# Interface variants of a minibinder against methylated-DNA--protein-cysteine methyltransferase

The target was methylated-DNA--protein-cysteine methyltransferase from Microbacteriaceae.

Target sequence: MRTLALVPPPPPGSGADVAPEGSGFVRLDSPVGRIEIHSRGFAVERVAVESEGRLPHDGLDERPDALLVAARTQVRDYFLGVRRWFDLPLRLTGSSFQRSVWSALATVEWGRTTTYGRLGETIGSPQAGRAVGGAVRANPLPILVPCHRVLGRTGGLTGYTVGAGVETKRWLLQHEGIVHREGPVAVP

Starting minibinder: MERGEIFIWRIRSEDGHVLTVFVGEKSFRFEYSKESELSPEEVIEIFREFLPGVEAEYEVEPERFPARVFIDIDISEEDFERLLERLAERVRRR

This is the structural model for those sequences.
Amino acid sequence: MRTLALVPPPPPGSGADVAPEGSGFVRLDSPVGRIEIHSRGFAVERVAVESEGRLPHDGLDERPDALLVAARTQVRDYFLGVRRWFDLPLRLTGSSFQRSVWSALATVEWGRTTTYGRLGETIGSPQAGRAVGGAVRANPLPILVPCHRVLGRTGGLTGYTVGAGVETKRWLLQHEGIVHREGPVAVP
Amino acid sequence: MERGEIFIWRIRSEDGHVLTVFVGEKSFRFEYSKESELSPEEVIEIFREFLPGVEAEYEVEPERFPARVFIDIDISEEDFERLLERLAERVRRR
């Protein structure tokens, strides 16, 4: 019996830590800082938001392809307010639990929210709120997979590590017209 | 716990219908908008263009509107990409 998924990962035993062939990245400016978008093969696999003035590949030339150009255009249009959803193939790697959380999270529409508790219920783990929070924070594709749309039970902002933290989450929620309860403003 | 991959693609037609495709190791799952575009049979038919003998099982939960197709798949990344493009084409045509 084959246990292989639709797309096998790159051979792990190659002995090299070089990025797989067919990977690339682009950068763009945004109201929440500079953004890097990364691909592997035919799918976007990572989004990084500038944190403390840094991106993962600062100093290197971009390596665009047609997918990454489309991704950059769609993300730019989102920040311009003319796009509310993304038409991009996404590749997410993680534990089975993480993948379940990210799958449920991916369907939370623009302008809507969920809670850590509701995500737990959706994936059949209603008492796993802390573990769900960990998976939400580990989201490799912020913005595209909308971890910013997850609120605390009473509507508070908590646990956001993307970009400038809670301030980035606040900006994205306000950009989407989402009403939320004010929480701590600064993250140490 | 073992790390794995999942692919997610939300495909939206001009009429606003949405098909969300989730592809994991051993399962293929999709989720409809209110006015469904594809049946499980149509999805399996697309798979058979690339895997003529593929055996597939599916279940439908009408009250919740999810359908799940379960297929063991061993195809190239190129064929997988073409499969997804064909699904998107079918959704967008409706």

All structures and binding outcomes described here came from computational prediction, and none was measured.

## Helix 2 and strand 1

The E81I variant was predicted to bind on par with the starting design. Binder Glu81, in helix 2, lay against target Phe42, and isoleucine did the same. The nonpolar stem of glutamate may already have supplied what this contact needed. The starting design remained the current lead.

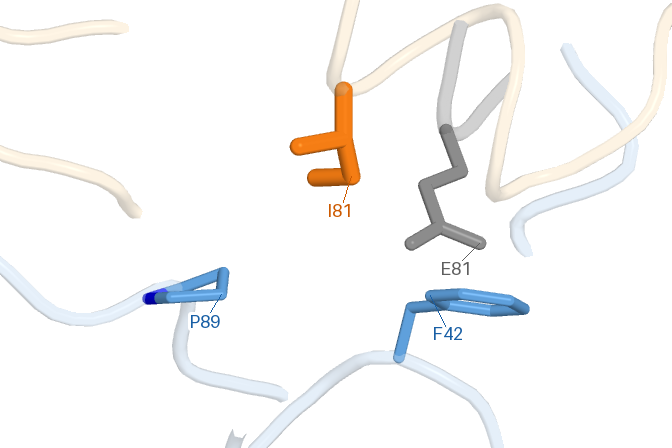
E81I is shown near target Phe42 and Pro89, with the old side chain in gray, the new one in orange and target residues in blue. Each close-up shows one of several predicted models, with close polar atoms joined by dashes; a bond that most other predictions lack is treated as absent in the text.

The binder with R12W was computed to outbind the current lead. In strand 1, binder Arg12 had rested against target Trp85 and formed a salt bridge with target Glu109. Tryptophan gave up the salt bridge, kept the Trp85 contact and added both packing and a backbone hydrogen bond with target Asp87. A broad aromatic ring may suit this loop, although the pose also shifted, so the gain need not have been purely local. R12W was carried forward.

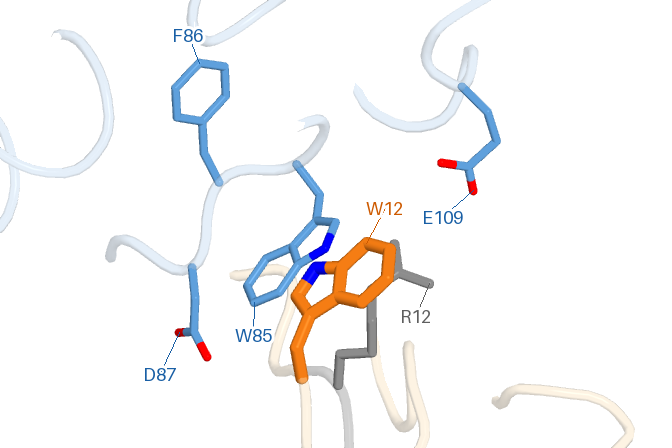
R12W is shown with target Trp85, Phe86, Asp87 and Glu109.

The next edit was I8K, and the predicted outcome was a steep decline in binding. Binder Ile8 had hydrogen-bonded backbone to backbone with target Leu90, while its side chain met target Leu92 and Ala106. With lysine, the binder could not be placed reliably on the target, plausibly because a charge is costly to bury in such a nonpolar site. Ile8 was retained.

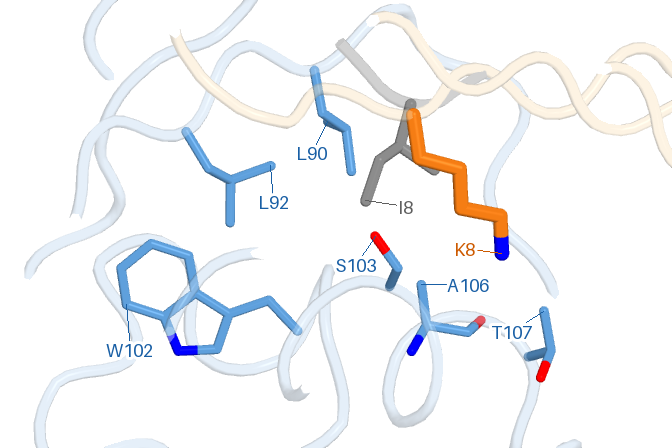
The I8K variant is laid onto the earlier design's pose, among target Leu90, Leu92, Trp102, Ser103, Ala106 and Thr107.

The F80L variant was expected to bind more strongly than the current lead. Both phenylalanine and leucine at this helix 2 position touched target Phe42, and elsewhere binder Ile8 gained a contact with target Ser103. The smaller side chain may have let the binder settle more closely against the target. The current lead became R12W+F80L.

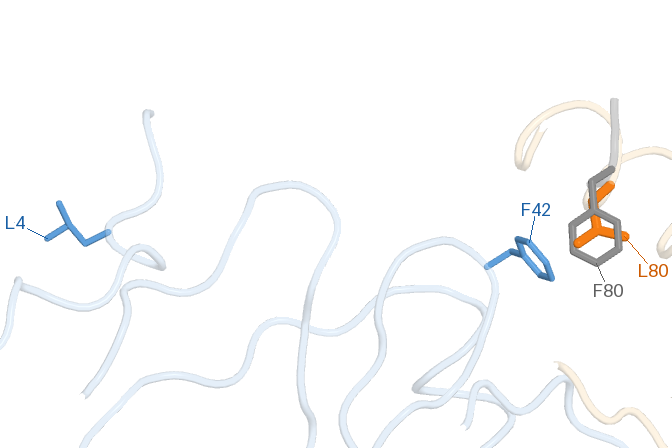
F80L is shown with target Leu4 and Phe42.

The binder with the reversion W12R matched the current lead in predicted binding. Arginine still touched target Trp85, but it lost the interactions with target Asp87 and did not recover its earlier salt bridge. The contacts did not explain why this cost so little, and the result suggested that the advantage of tryptophan depended on the rest of the binder. Trp12 stayed in place.

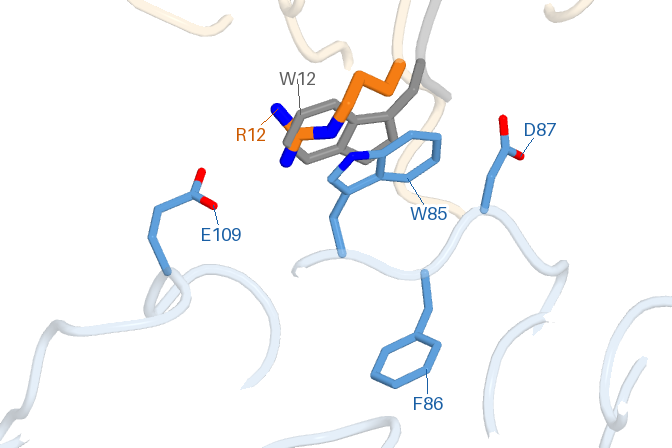
W12R is shown with target Trp85, Phe86, Asp87 and Glu109.

With F7E, modelled binding fell sharply. Binder Phe7, in the middle of strand 1, had nestled against target Phe42, Ala43 and Arg91, whereas the glutamate variant yielded no dependable bound arrangement. Glutamate could in principle pair with that arginine, but the loss of an aromatic ring and the arrival of a charge beside nonpolar residues probably mattered more. The edit was dropped.

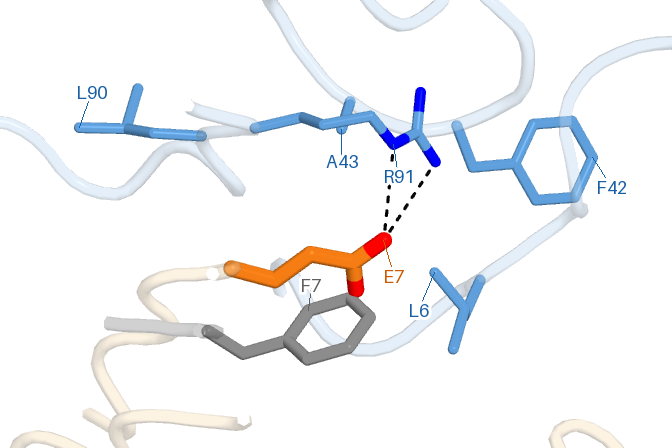
F7E is shown with target Leu6, Phe42, Ala43, Leu90 and Arg91.

## Strand 5 and the contact with target Trp85

The P66S variant was predicted to bind more tightly than the current lead. Binder position 66 lay in strand 5, and neither proline nor serine made lasting contact with the target, so direct contacts did not account for the gain. Serine frees the backbone from the proline ring and restores an amide hydrogen, which might have helped the binder's own sheet. The current lead became R12W+P66S+F80L.

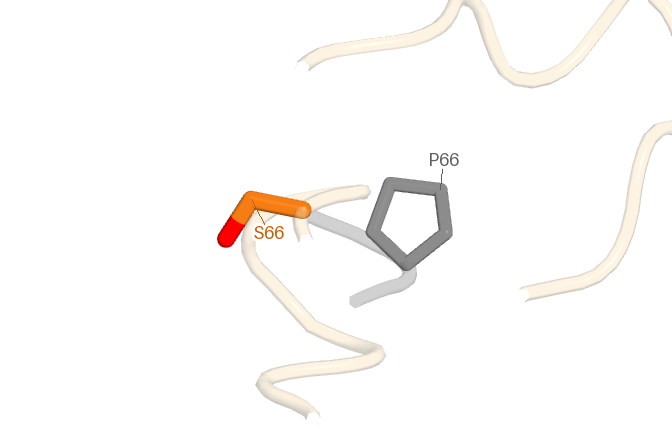
P66S is shown with the old binder laid onto the new pose and no target residue near enough to draw.

In this new background, the binder with W12R was computed to underperform the current lead. Arginine kept the contact with target Trp85 but lost the backbone hydrogen bond to target Asp87, and binder Arg3 no longer touched target Gly94. Tryptophan may have helped seat the whole strand, although the earlier neutral reversion indicated that it was not always needed. Trp12 was again retained.

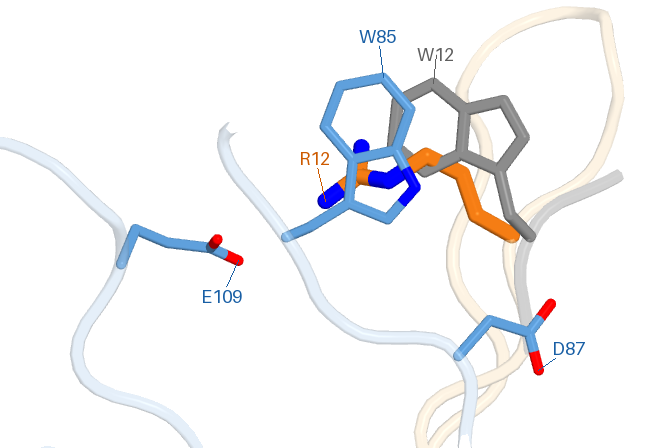
W12R is shown with target Trp85, Asp87 and Glu109.

## Side chains facing target Leu92 and Phe42

The edit I8V brought no appreciable change in predicted binding. Valine preserved the main-chain hydrogen bond to target Leu90 and the contact with target Leu92 but, being one carbon smaller, no longer reached target Ser103 or Ala106. Those outer contacts appeared dispensable as long as a compact nonpolar residue occupied the site. The current lead kept Ile8.

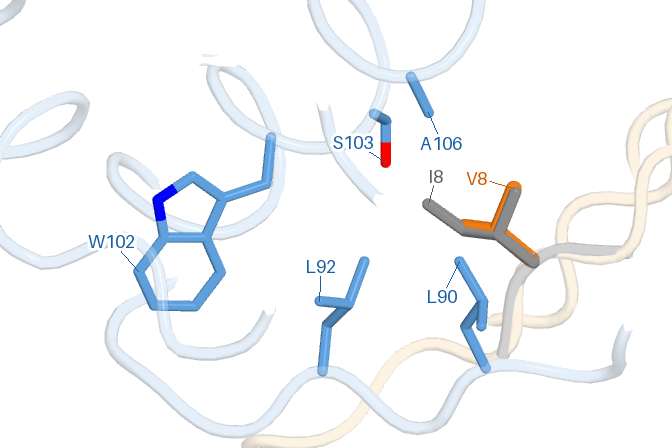
I8V is shown with target Leu90, Leu92, Trp102, Ser103 and Ala106.

The L84I variant was expected to bind more weakly than the current lead. Both residues at this helix 2 position lay against target Phe42, so the contacts offered no explanation. Isoleucine branches closer to the backbone and is generally less comfortable in a helix, which may have disturbed the local fit. Binder Leu84 was kept.

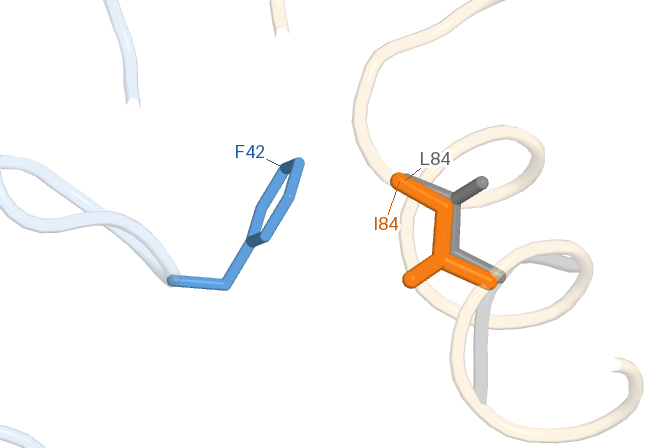
L84I is shown with target Phe42.

## Along strand 1

The binder with E5Q was predicted to match the current lead. Binder Glu5 had formed salt bridges with target Arg40 and Arg91 while lying against target Arg91 and Thr93. Glutamine kept the packing and replaced the ionic pairs with a hydrogen bond to Arg91. Elsewhere, binder Arg3 lost touch with target Gly94, but binder Glu2 paired with target Arg40 and binder Glu25 with target Arg99. These new salt bridges may have offset the losses. The edit was not adopted.

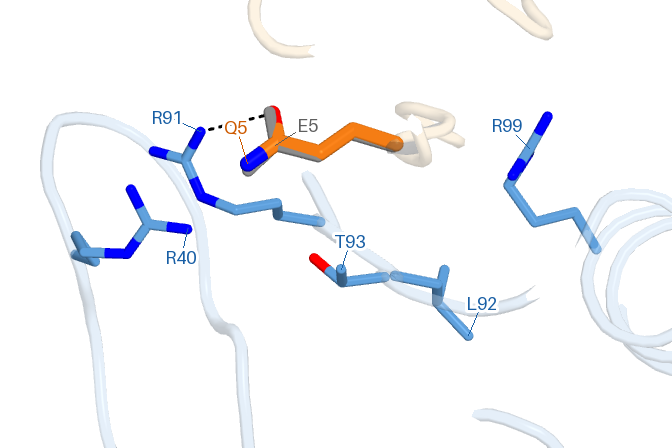
E5Q is shown with target Arg40, Arg91, Leu92, Thr93 and Arg99.

The edit W12M led to a decline in computed binding. Methionine still reached target Trp85, but the backbone hydrogen bond to target Asp87 disappeared, as did the contact between binder Arg3 and target Gly94. Arginine had behaved the same way in this background, suggesting that the size and flat shape of tryptophan mattered here more than hydrophobicity alone. The current lead was unchanged.

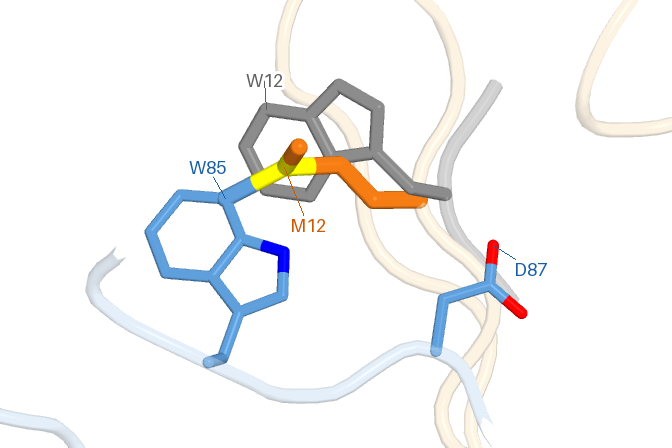
W12M is shown with target Trp85 and Asp87.

The I8W variant was predicted to bind far more weakly than the current lead. Tryptophan retained the main-chain hydrogen bond to target Leu90 and the contact with target Ala106, but its side chain met target Leu90 and Val145 in place of Leu92 and Ser103. Because valine had been tolerated without reaching Ser103, excess bulk and the loss of the Leu92 contact were the likelier causes. The edit was discarded.

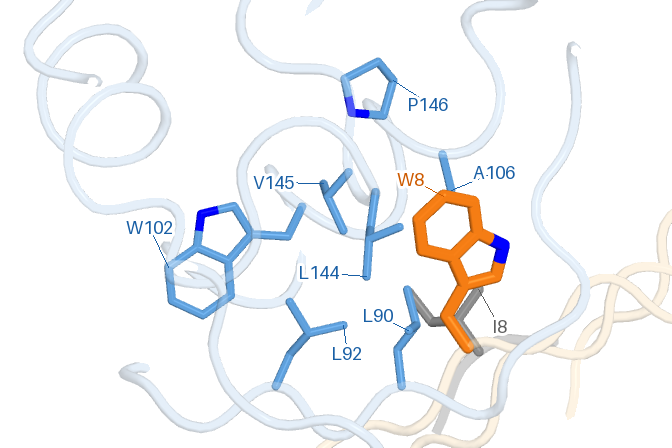
I8W is shown with target Leu90, Leu92, Trp102, Ala106, Leu144, Val145 and Pro146.

The binder with E5D was level with the current lead in modelled binding. The shorter aspartate kept the packing and salt bridge with target Arg91 and hydrogen-bonded to target Thr93, but no longer paired with target Arg40. As with E5Q, binder Glu2 took over that arginine, which may explain the tolerance. Binder Arg3 again left target Gly94, so that loss alone was unlikely to explain the declines at binder position 12. Glu5 was retained.

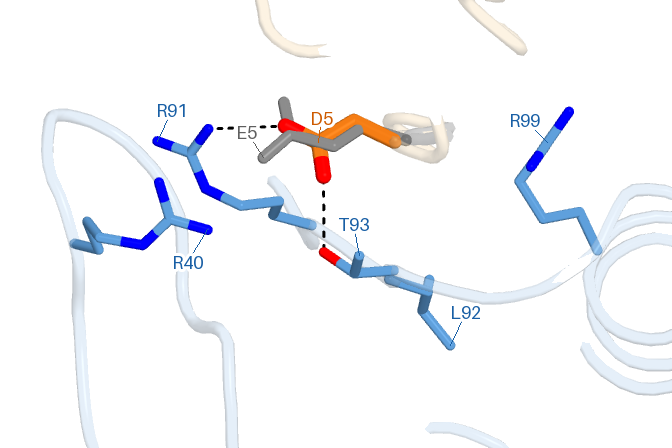
E5D is shown with target Arg40, Arg91, Leu92, Thr93 and Arg99.

When I11V was introduced, predicted binding declined. Binder Ile11 only grazed target Asp87, as did valine, leaving the result unexplained by interface contacts. The extra carbon of isoleucine may have supported packing within the binder. The edit was not carried forward.

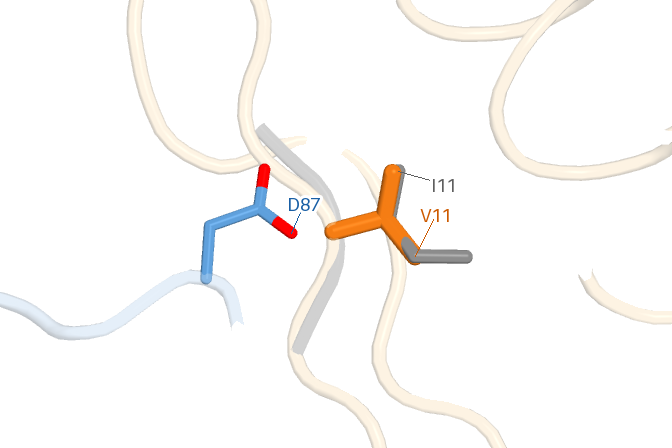
I11V is shown with target Asp87.

The R10V variant was expected to bind about as well as the current lead. Binder Arg10 had formed a salt bridge with target Glu109, whereas valine had no persistent partner on the target. The salt bridge therefore seemed nonessential, although the variant adopted a different pose, which could have masked its contribution. The current lead kept Arg10.

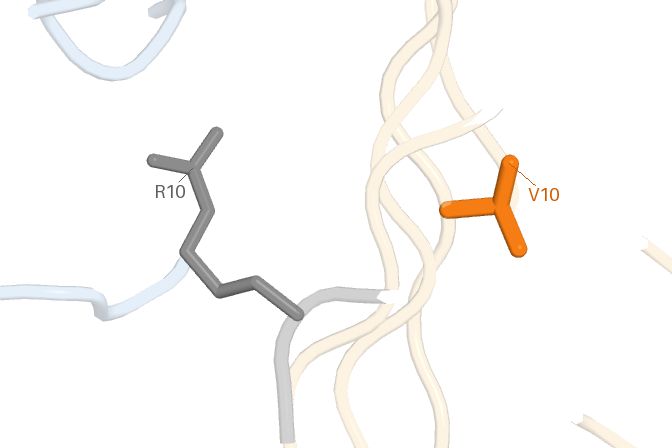
R10V is shown with the old binder laid onto the new pose and no target residue close enough to include.

## The interface as a whole

The best design overall was R12W+P66S+F80L. It was predicted to bind far better than the starting design, and its interface was modelled with confidence.

Final minibinder: MERGEIFIWRIWSEDGHVLTVFVGEKSFRFEYSKESELSPEEVIEIFREFLPGVEAEYEVEPERFSARVFIDIDISEEDLERLLERLAERVRRR

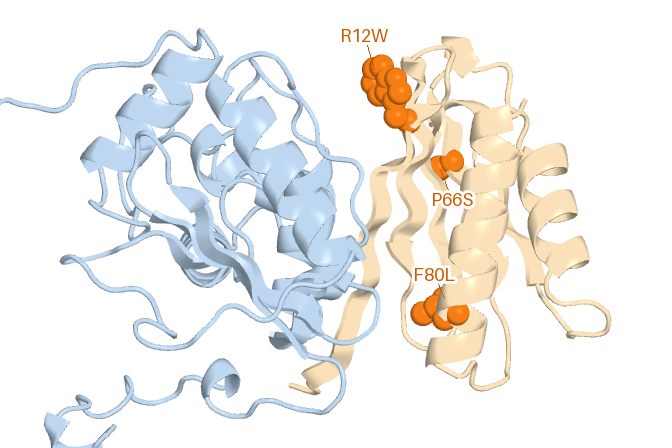
The final complex is shown with the target in pale blue, the binder in pale orange and the side chains of R12W+P66S+F80L as orange spheres.

The predictions favored a binder that laid a strand alongside the target strand running from Leu90 to Gly94. Binder Gly4, Ile6 and Ile8 made main-chain hydrogen bonds with target Gly94, Leu92 and Leu90, respectively. The most sensitive side chains tested sat in the middle of this binder strand. Position 7 favored phenylalanine over glutamate against target Phe42, Ala43 and Arg91, and position 8 favored a compact nonpolar residue, isoleucine or valine, against target Leu92. Tryptophan at binder position 12, beside target Trp85 and Asp87, equalled or surpassed the alternatives in every comparison.

Binder helix 2 gathered around target Phe42, where the predictions favored leucine at positions 80 and 84 and accepted glutamate or isoleucine at 81. The salt bridges tested were more forgiving, since binder position 5 accepted glutamate, aspartate or glutamine and position 10 tolerated valine. Binder Ser66 and Ile11 were preferred despite little or no contact with the target. Above all, the predictions argued against a charge at the nonpolar sites of binder positions 7 and 8, and against a bulky ring at position 8.